An arginine on a strand of the target stands out in this site, meeting the starting binder through both a salt bridge and a hydrogen bond from the binder's backbone. The target is a bacterial Ada DNA repair metal-binding domain-containing protein, or possibly one domain of it, and the design is a 94-residue minibinder.

Target sequence: MTGYLLVGADGRSYRSAVPGTVGGHRSGKLYGRLDCPSALRALAAGGYAAHRVFFADEPTAVAAGYRPCAVCLPRAYRRWKAGLPVRPG

Starting binder sequence: LARHTLRATAKARGRVTVVDVNDNVLAQATIDKKGRADLTFFVDGTIQVINKTKKLATLRFYDAKGNMIDAQVAKPGKTKSVDLPPAPDDDDDQ

Computed backbone of the complex, before any changes:
């Protein structure tokens, strides 16, 4: 009934009793830390909240088609940019 | 009620107050010289964070286990509503 609104691997929203650990931007298809400086800056500028999503973890964000944020996840971003297979886990 | 921690940071001193939907004060603190205030409170559901400083406040929310569960911003002098659903029951062998 209540709970955290997360996005699953299929890209659809669901309610979870467990909070998400990763944030995302739906329109830009990128994911990162909940407190990513770029995300916080966008929140301050306004309009970002409508595009903000949350994932259970990084593998879920990747499965949903999101790429890592270069600012707060630079190692994951470099792997993604180089075309390497995703996966911390 | 679930325990939460809010870490508020801003480049200005001033009060940060957390209230529930009935305007009961759950916690308040003043952002210090280093730009931080830590507030602990108990809530299930929606809260409002009142930023009584002259600058933008970054709001980091943590659950009772210390995990960050959300991050938000509150503009100078404005209030930010945040939903903090009940934590799952802790009977799962932790």
């Amino acid at each position: 009934m209540t709970g955290y609104l997360l996005v699953g691997a299929d890209g659809r929203s669901y309610r979870s009793a467990v909070p998400g650990t990763v944030g995302g931007h739906r329109s830009g298809k990128l994911y990162g830390r909940l407190d990513c400086p770029s995300a916080l800056r966008a929140l301050a500028a306004g309009g970002y909240a409508a595009h903000r999503v949350f994932f259970a973890d990084e593998p879920t964000a990747v499965a949903a088609g999101y790429r890592p944020c270069a600012v707060c996840l630079p190692r994951a971003y470099r792997r993604w940019k180089a075309g390497l297979p995703v996966r911390p886990g | 009620l679930a325990r939460h921690t809010l870490r508020a940071t801003a480049k200005a001193r001033g009060r940060v107050t957390v209230v529930d939907v009935n305007d009961n004060v759950l916690a308040q603190a003043t952002i210090d010289k280093k730009g931080r205030a830590d507030l602990t409170f108990f809530v299930d559901g929606t809260i409002q964070v009142i930023n009584k400083t002259k600058k933008l406040a970054t709001l980091r929310f943590y659950d009772a286990k210390g995990n960050m569960i959300d991050a938000q911003v509150a503009k100078p002098g404005k209030t930010k509503s945040v939903d903090l659903p009940p934590a799952p029951d802790d009977d799962d062998d932790q």

All structures, gains, losses and neutral effects described here are computed estimates, not measurements. Each variant carries replacements in the binder and is compared with the baseline, the best design up to that point.

## Variant 1

The replacements p.Ile69Phe and p.Lys75Leu alter a strand residue resting on target Pro19 and a loop residue grazing target Ala44. Together they are predicted to favor binding. Phe69 reaches target Tyr4 as well as Pro19, and Leu75 settles against Ala44, although binder Thr58 leaves target Leu40. Broader nonpolar contact probably helps, but neither replacement can be credited alone. Both enter the baseline.

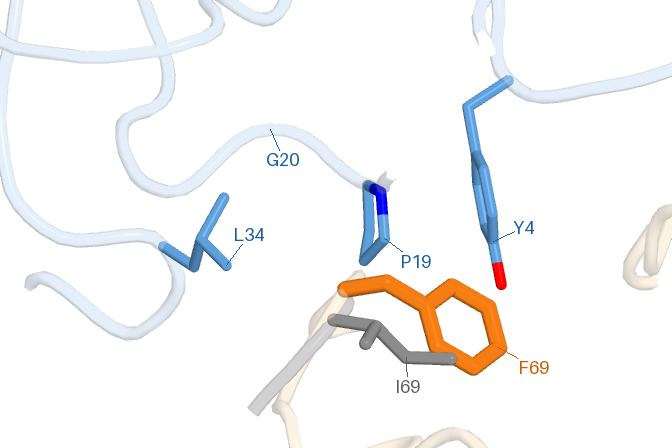
Replacement p.Ile69Phe, with the old side chain gray, the new one orange, and target Tyr4, Pro19, Gly20 and Leu34 blue. These views use one predicted model apiece and draw its polar contacts as dashes; only those that persist from model to model count as bonds in the text.

## Variant 2

In the binder's acidic tail, p.Asp89Gly removes a side chain with no stable target contact. For predicted binding, it is beneficial. Gly89 only brushes target Ala49 and Ala50, but binder Pro86 now meets target Tyr4 and Phe54, and binder Pro88 meets target Leu5. A small, uncharged residue may let these prolines settle onto the hydrophobic surface. Gly89 joins the baseline.

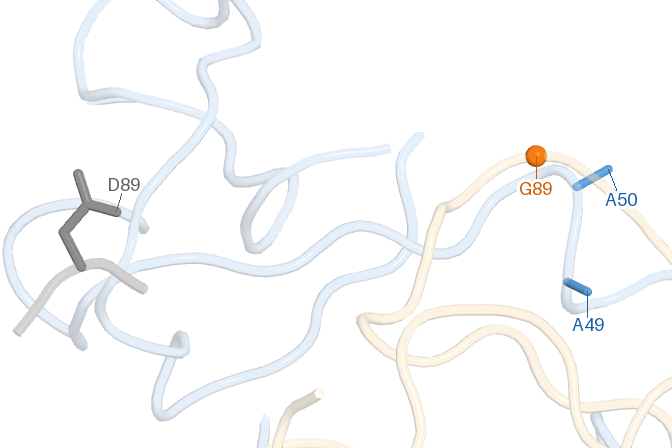
Replacement p.Asp89Gly near target Ala49 and Ala50, with the old binder overlaid on the new pose.

## Variant 3

Here p.Arg60Glu reverses a strand charge that pairs with target Asp35, and p.Asp83Val changes a strand residue with no regular target partner. The computed result is a large loss in affinity. Glu60 sits near the like charge of Asp35, the binder shifts, and its Asp91 loses contact with target Gly46 and a hydrogen bond to the Gly47 backbone. Repulsion in place of a salt bridge is the likely cause, though Val83 may contribute. Neither is kept.

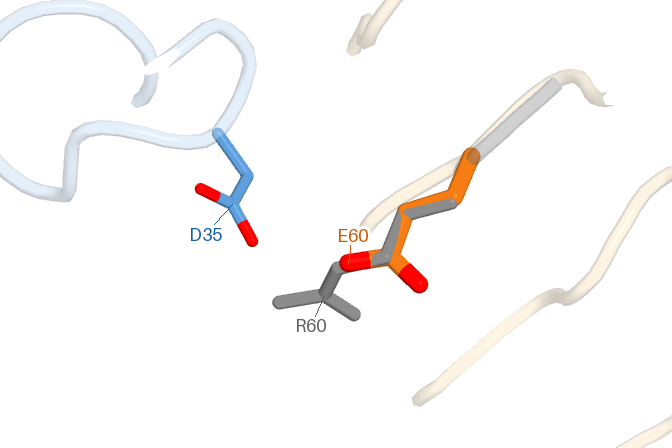
Replacement p.Arg60Glu beside target Asp35.

## Variant 4

The strand replacement p.Asp70Asn neutralizes the salt-bridge partner of target Arg52. It disfavors binding in the model and is dropped. Asn70 hydrogen-bonds to Arg52 and touches target Phe54, while binder Asp91 releases target Gly46 and Gly47. A neutral amide apparently cannot match a carboxylate's attraction to the arginine.

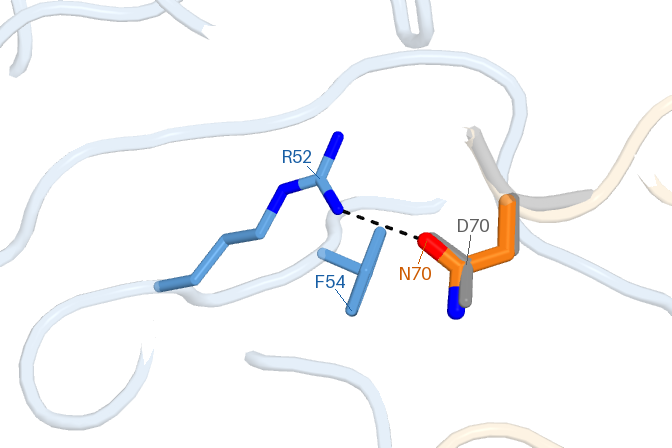
Replacement p.Asp70Asn beside target Arg52 and Phe54.

## Variant 5

This variant combines p.Tyr62Phe, at a strand position without lasting target contact, with p.Asp70Asn opposite target Arg52. For modelled binding, the pair is detrimental, so the baseline stands. Phe62 gains no partner, and Asn70 behaves as before, suggesting that the missing salt bridge is again responsible.

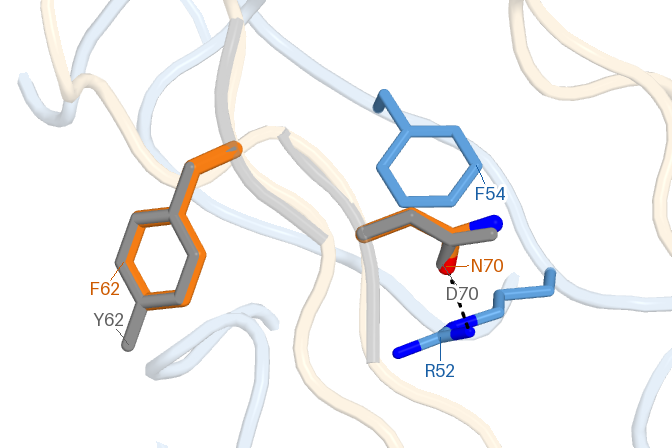
Replacements p.Asp70Asn and p.Tyr62Phe, with target Arg52 and Phe54.

## Variant 6

The tail replacement p.Asp90Gly removes an aspartate that skims target Ala49. Predicted affinity is essentially unchanged. Gly90 makes no persistent contact, and binder Asp91 slips off target Gly46, so both contacts seem to matter little. The baseline keeps Asp90.

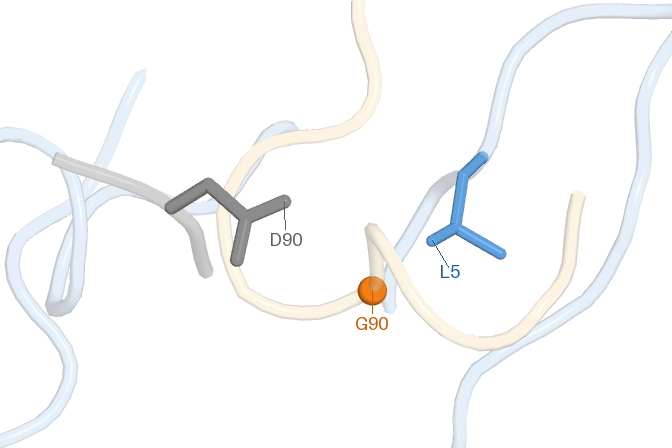
Replacement p.Asp90Gly with target Leu5, the old binder overlaid on the new pose.

## Variant 7

With p.Phe69Trp, the ring against target Tyr4 and Pro19 grows, while p.Gly89Arg adds a long, charged side chain where glycine brushes target Ala49 and Ala50. The combination is expected to disfavor binding and is discarded. Trp69 keeps the same partners, Arg89 finds none, and binder Pro86 and Pro88 lose the contacts gained in variant 2. Disturbed tail packing is a plausible cause, but either replacement could produce it.

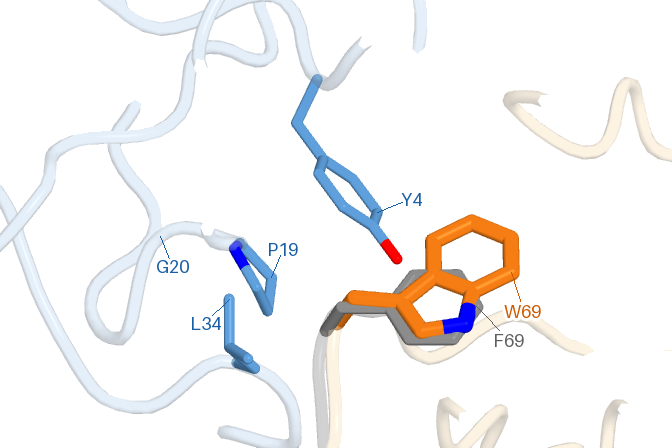
Replacement p.Phe69Trp among target Tyr4, Pro19, Gly20 and Leu34.

## Variant 8

The replacement p.Asp83Glu lengthens an acidic strand residue that has no consistent target contact. For computed binding, it is detrimental, and Asp83 stays. Glu83 also lacks a partner, yet binder Pro86 leaves target Tyr4 and Phe54, and binder Pro88 trades target Leu5 for Ala17. Contacts at position 83 do not explain this rearrangement.

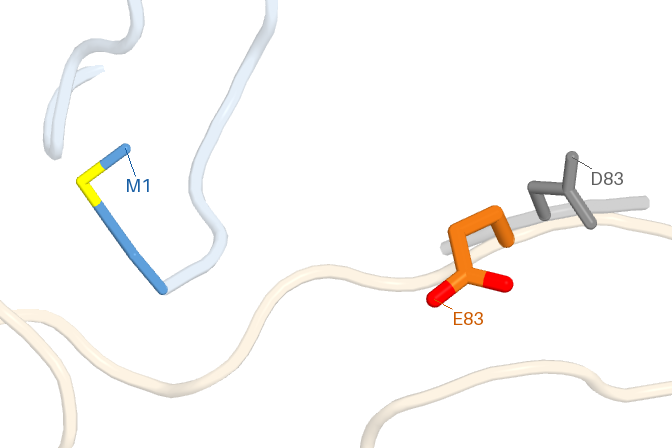
Replacement p.Asp83Glu with target Met1.

## Variant 9

In p.Val73Trp, a bulky ring replaces a strand valine lying against Leu40, Leu43 and Ala44 of a target helix. The prediction is a large loss in affinity. Trp73 instead meets target Pro37, Leu40 and Arg41, and the binder moves, losing its Ala71 backbone hydrogen bond to target Arg52 and its Pro86 contacts. Tryptophan seems too large to fit without displacing the strand. Val73 is retained.

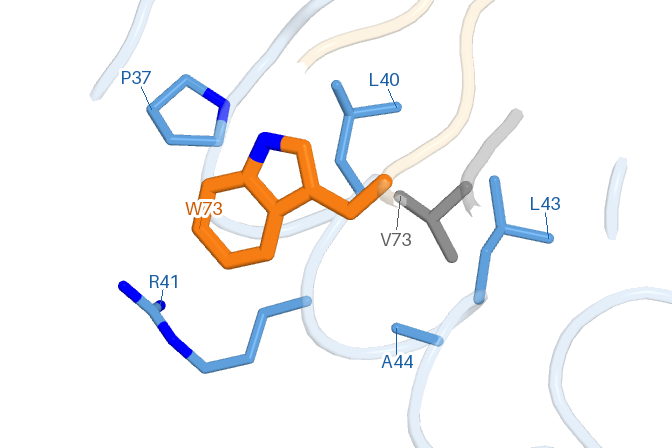
Replacement p.Val73Trp among target Pro37, Leu40, Arg41, Leu43 and Ala44.

## Variant 10

Two loop residues change: p.Leu75Phe, against target Ala44, and p.Asp90Leu, in faint contact with target Ala49. They are predicted to disfavor binding and are not adopted. Phe75 still meets only Ala44, Leu90 has no stable partner, and binder Asp91 detaches from the target, although binder Pro88 gains target Phe54. The added hydrophobic bulk may find little to bury against; the individual effects are unresolved.

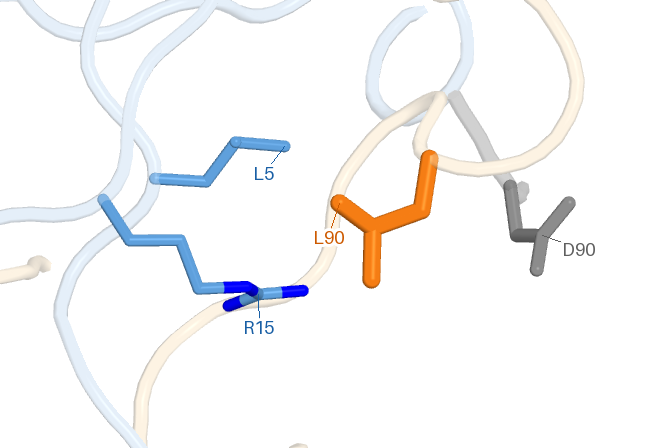
Replacement p.Asp90Leu with target Leu5 and Arg15, the old binder overlaid on the new pose.

## Variant 11

The replacement p.Pro88Met exchanges the tail proline on target Leu5 for a flexible side chain. For predicted binding, it is detrimental. Met88 touches target Met1 and Leu5, but the binder repositions, separating its Pro86 from target Phe54 and its Asp91 from target Gly46 and Gly47. Proline's rigidity may organize the tail, and the baseline keeps it.

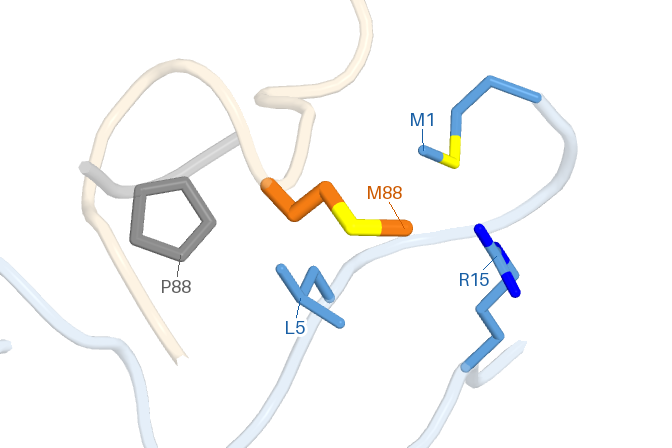
Replacement p.Pro88Met with target Met1, Leu5 and Arg15, the old binder overlaid on the new pose.

## Variant 12

Here p.Asp63Asn alters a loop residue grazing target Tyr4 and Pro19, and p.Asp70Ile removes the charge paired with target Arg52. Modelled affinity falls sharply, and both are dropped. Asn63 hydrogen-bonds to Tyr4 and Ile70 rests on target Phe54, but the binder shifts and loses both the salt bridge and its Ala71 hydrogen bond to Arg52. Unlike asparagine, isoleucine offers the arginine no polar group, which may explain the steeper loss, though Asn63 could share responsibility.

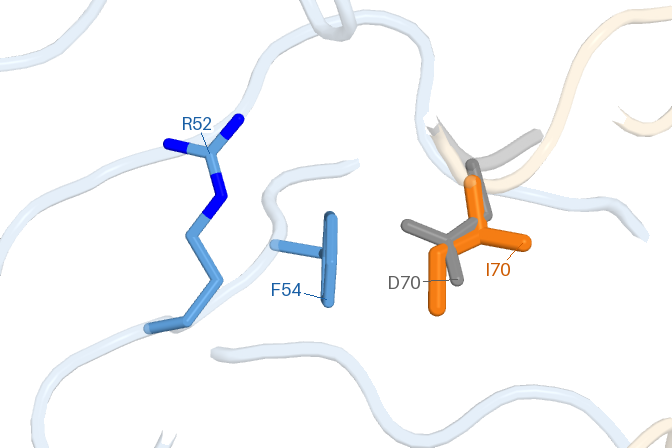
Replacement p.Asp70Ile beside target Arg52 and Phe54.

## Variant 13

The replacement p.Gly89Ser adds a small polar side chain where the tail brushes target Ala49 and Ala50. Its computed influence on binding is neutral, so Gly89 stays. Ser89 keeps the same light contacts, consistent with a preference for small, uncharged residues. Binder Asp91 loses target Gly46 and Gly47 at no evident cost, suggesting that this loss alone does not explain the declines in other variants.

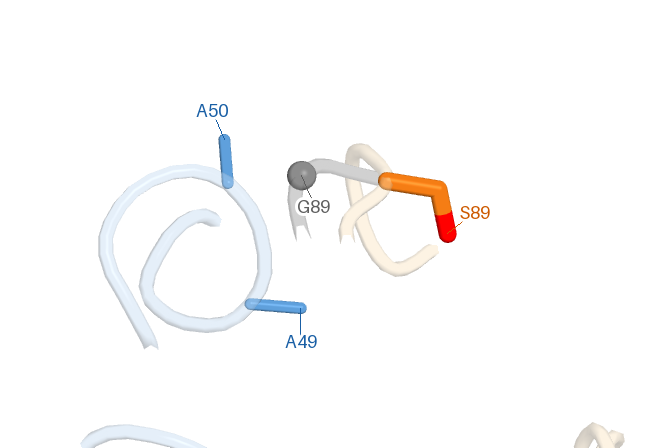
Replacement p.Gly89Ser near target Ala49 and Ala50.

## Variant 14

This variant pairs p.Ala71Val with p.Val73Trp. Binder Ala71 touches target Asp35 and hydrogen-bonds through its backbone to target Arg52, while Val73 faces the target helix. For expected binding, the pair is strongly detrimental and is discarded. The binder cannot be placed reliably, so its new contacts are unknown. Trp73 alone is already very costly, leaving the effect of Val71 uncertain.

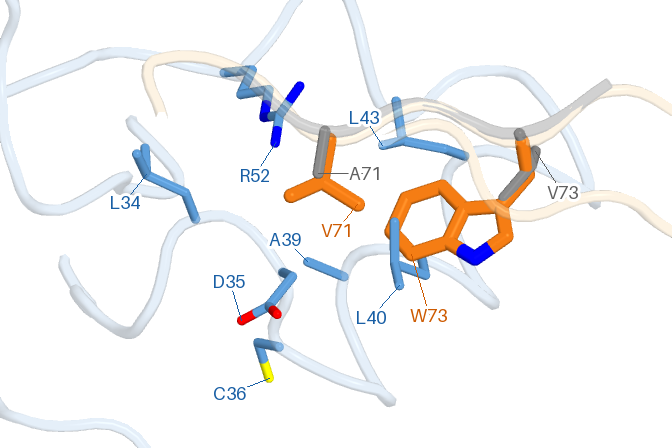
Replacements p.Ala71Val and p.Val73Trp overlaid on the baseline pose, with target residues including Asp35, Leu40, Leu43 and Arg52.

## Variant 15

With p.Phe69Ser, the ring on target Tyr4 and Pro19 is removed, and p.Asp90Tyr changes the tail residue skimming target Ala49. The computed outcome is a large loss in affinity, and neither is kept. No dependable arrangement of the complex emerges. Loss of nonpolar packing at position 69 is the likelier cause, but Tyr90 is not tested separately.

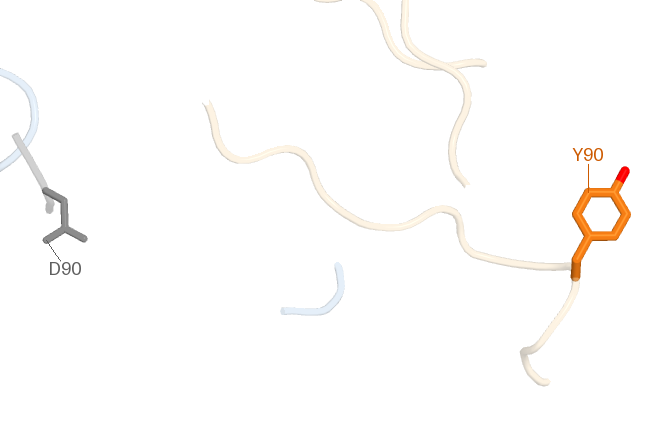
Replacement p.Asp90Tyr overlaid on the baseline pose, with no target residue near enough to draw.

## Variant 16

The loop replacement p.Pro85Lys affects a proline seated against target Gly3 and Tyr4. It is predicted to disfavor binding. Lys85 only grazes Tyr4, the binder shifts, and its Pro86, Pro88 and Asp91 give up contacts with target Phe54, Leu5 and Gly46, respectively. A flexible, charged chain probably suits this surface less than a compact ring. Pro85 remains.

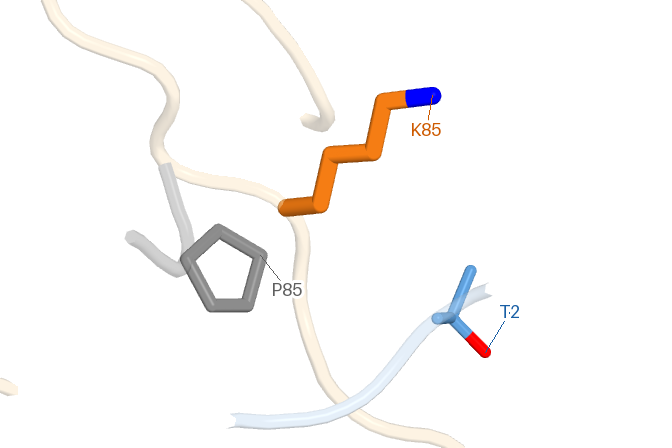
Replacement p.Pro85Lys with target Thr2, the old binder overlaid on the new pose.

## Variant 17

In p.Met68His, histidine replaces a loop methionine lying against target Leu34 and Asp35. For modelled binding, it is severely detrimental, and Met68 stays. The binder's position becomes too uncertain to assign contacts. A rigid, polar ring presumably cannot reproduce methionine's pliable, nonpolar fit against the leucine.

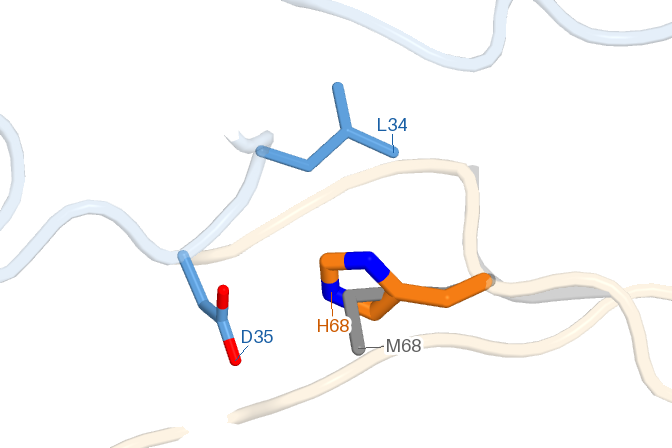
Replacement p.Met68His overlaid on the baseline pose, beside target Leu34 and Asp35.

## Variant 18

Here p.Met68His, against target Leu34 and Asp35, accompanies p.Pro86Leu, against target Tyr4 and Phe54. Predicted affinity drops steeply, and the baseline is unchanged. Again, no reliable placement is found. His68 could account for the result by itself, so little can be inferred about Leu86.

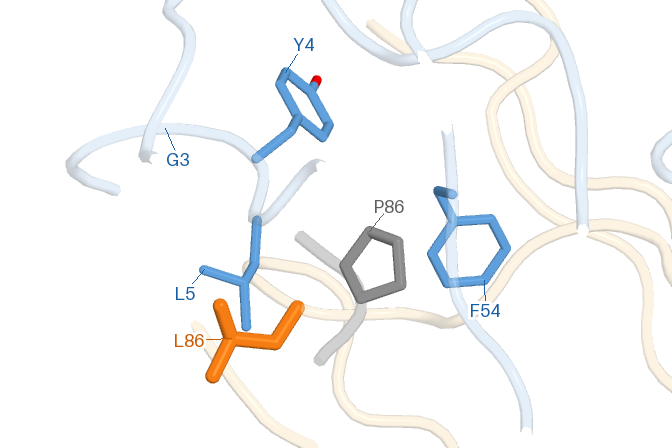
Replacement p.Pro86Leu with target Gly3, Tyr4, Leu5 and Phe54.

## Variant 19

The replacement p.Val73Ala trims the side chain on target Leu40, Leu43 and Ala44, while p.Ala87Leu enlarges a tail residue with no regular partner. Together they have a neutral influence on computed binding and are not carried forward. Ala73 retains only Leu40, and Leu87 reaches target Tyr4. The binder shifts, losing the Pro86 and Pro88 contacts from variant 2, while its Asp63, Asp70 and Gln72 engage target Tyr4, Phe54 and Leu43, respectively. These gains may offset the losses.

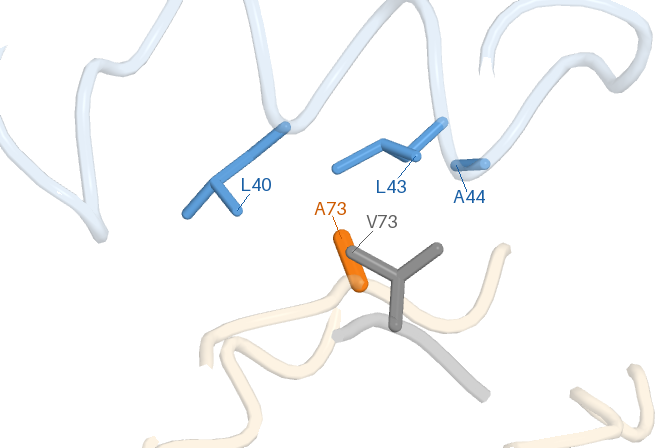
Replacement p.Val73Ala beside target Leu40, Leu43 and Ala44.

## Preferences of the target

The best design is variant 2, carrying p.Ile69Phe, p.Lys75Leu and p.Asp89Gly. It is predicted to bind far better than the starting design, and its interface is modelled with confidence.

Final binder sequence: LARHTLRATAKARGRVTVVDVNDNVLAQATIDKKGRADLTFFVDGTIQVINKTKKLATLRFYDAKGNMFDAQVALPGKTKSVDLPPAPGDDDDQ

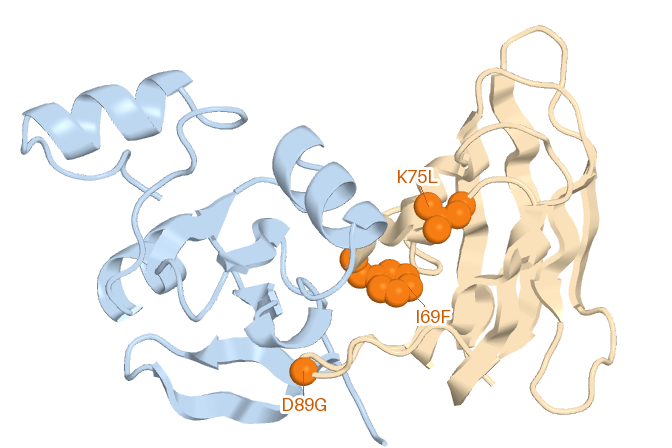
The final complex, with the target pale blue, the binder pale orange, and side chains that differ from the start as orange spheres.

The predictions favor complementary charges on the binder's strands: Asp70 for target Arg52, supported by the Ala71 backbone hydrogen bond, and probably Arg60 for target Asp35. Around these, they favor nonpolar side chains of suitable size, with flexible Met68 on target Leu34, Phe69 across target Tyr4 and Pro19, and compact Val73 and Leu75 along the target helix. In the tail, they favor prolines at 85, 86 and 88 over target Tyr4, Leu5 and Phe54, although the case for Pro86 rests on its contacts, followed by glycine or serine at 89.

They argue against removing either salt bridge, placing tryptophan at 73, making position 68 or probably 69 polar, and exchanging Pro85 or Pro88 for long, flexible side chains. They also disfavor glutamate at 83, showing that even a conservative replacement without a target contact can lower predicted affinity.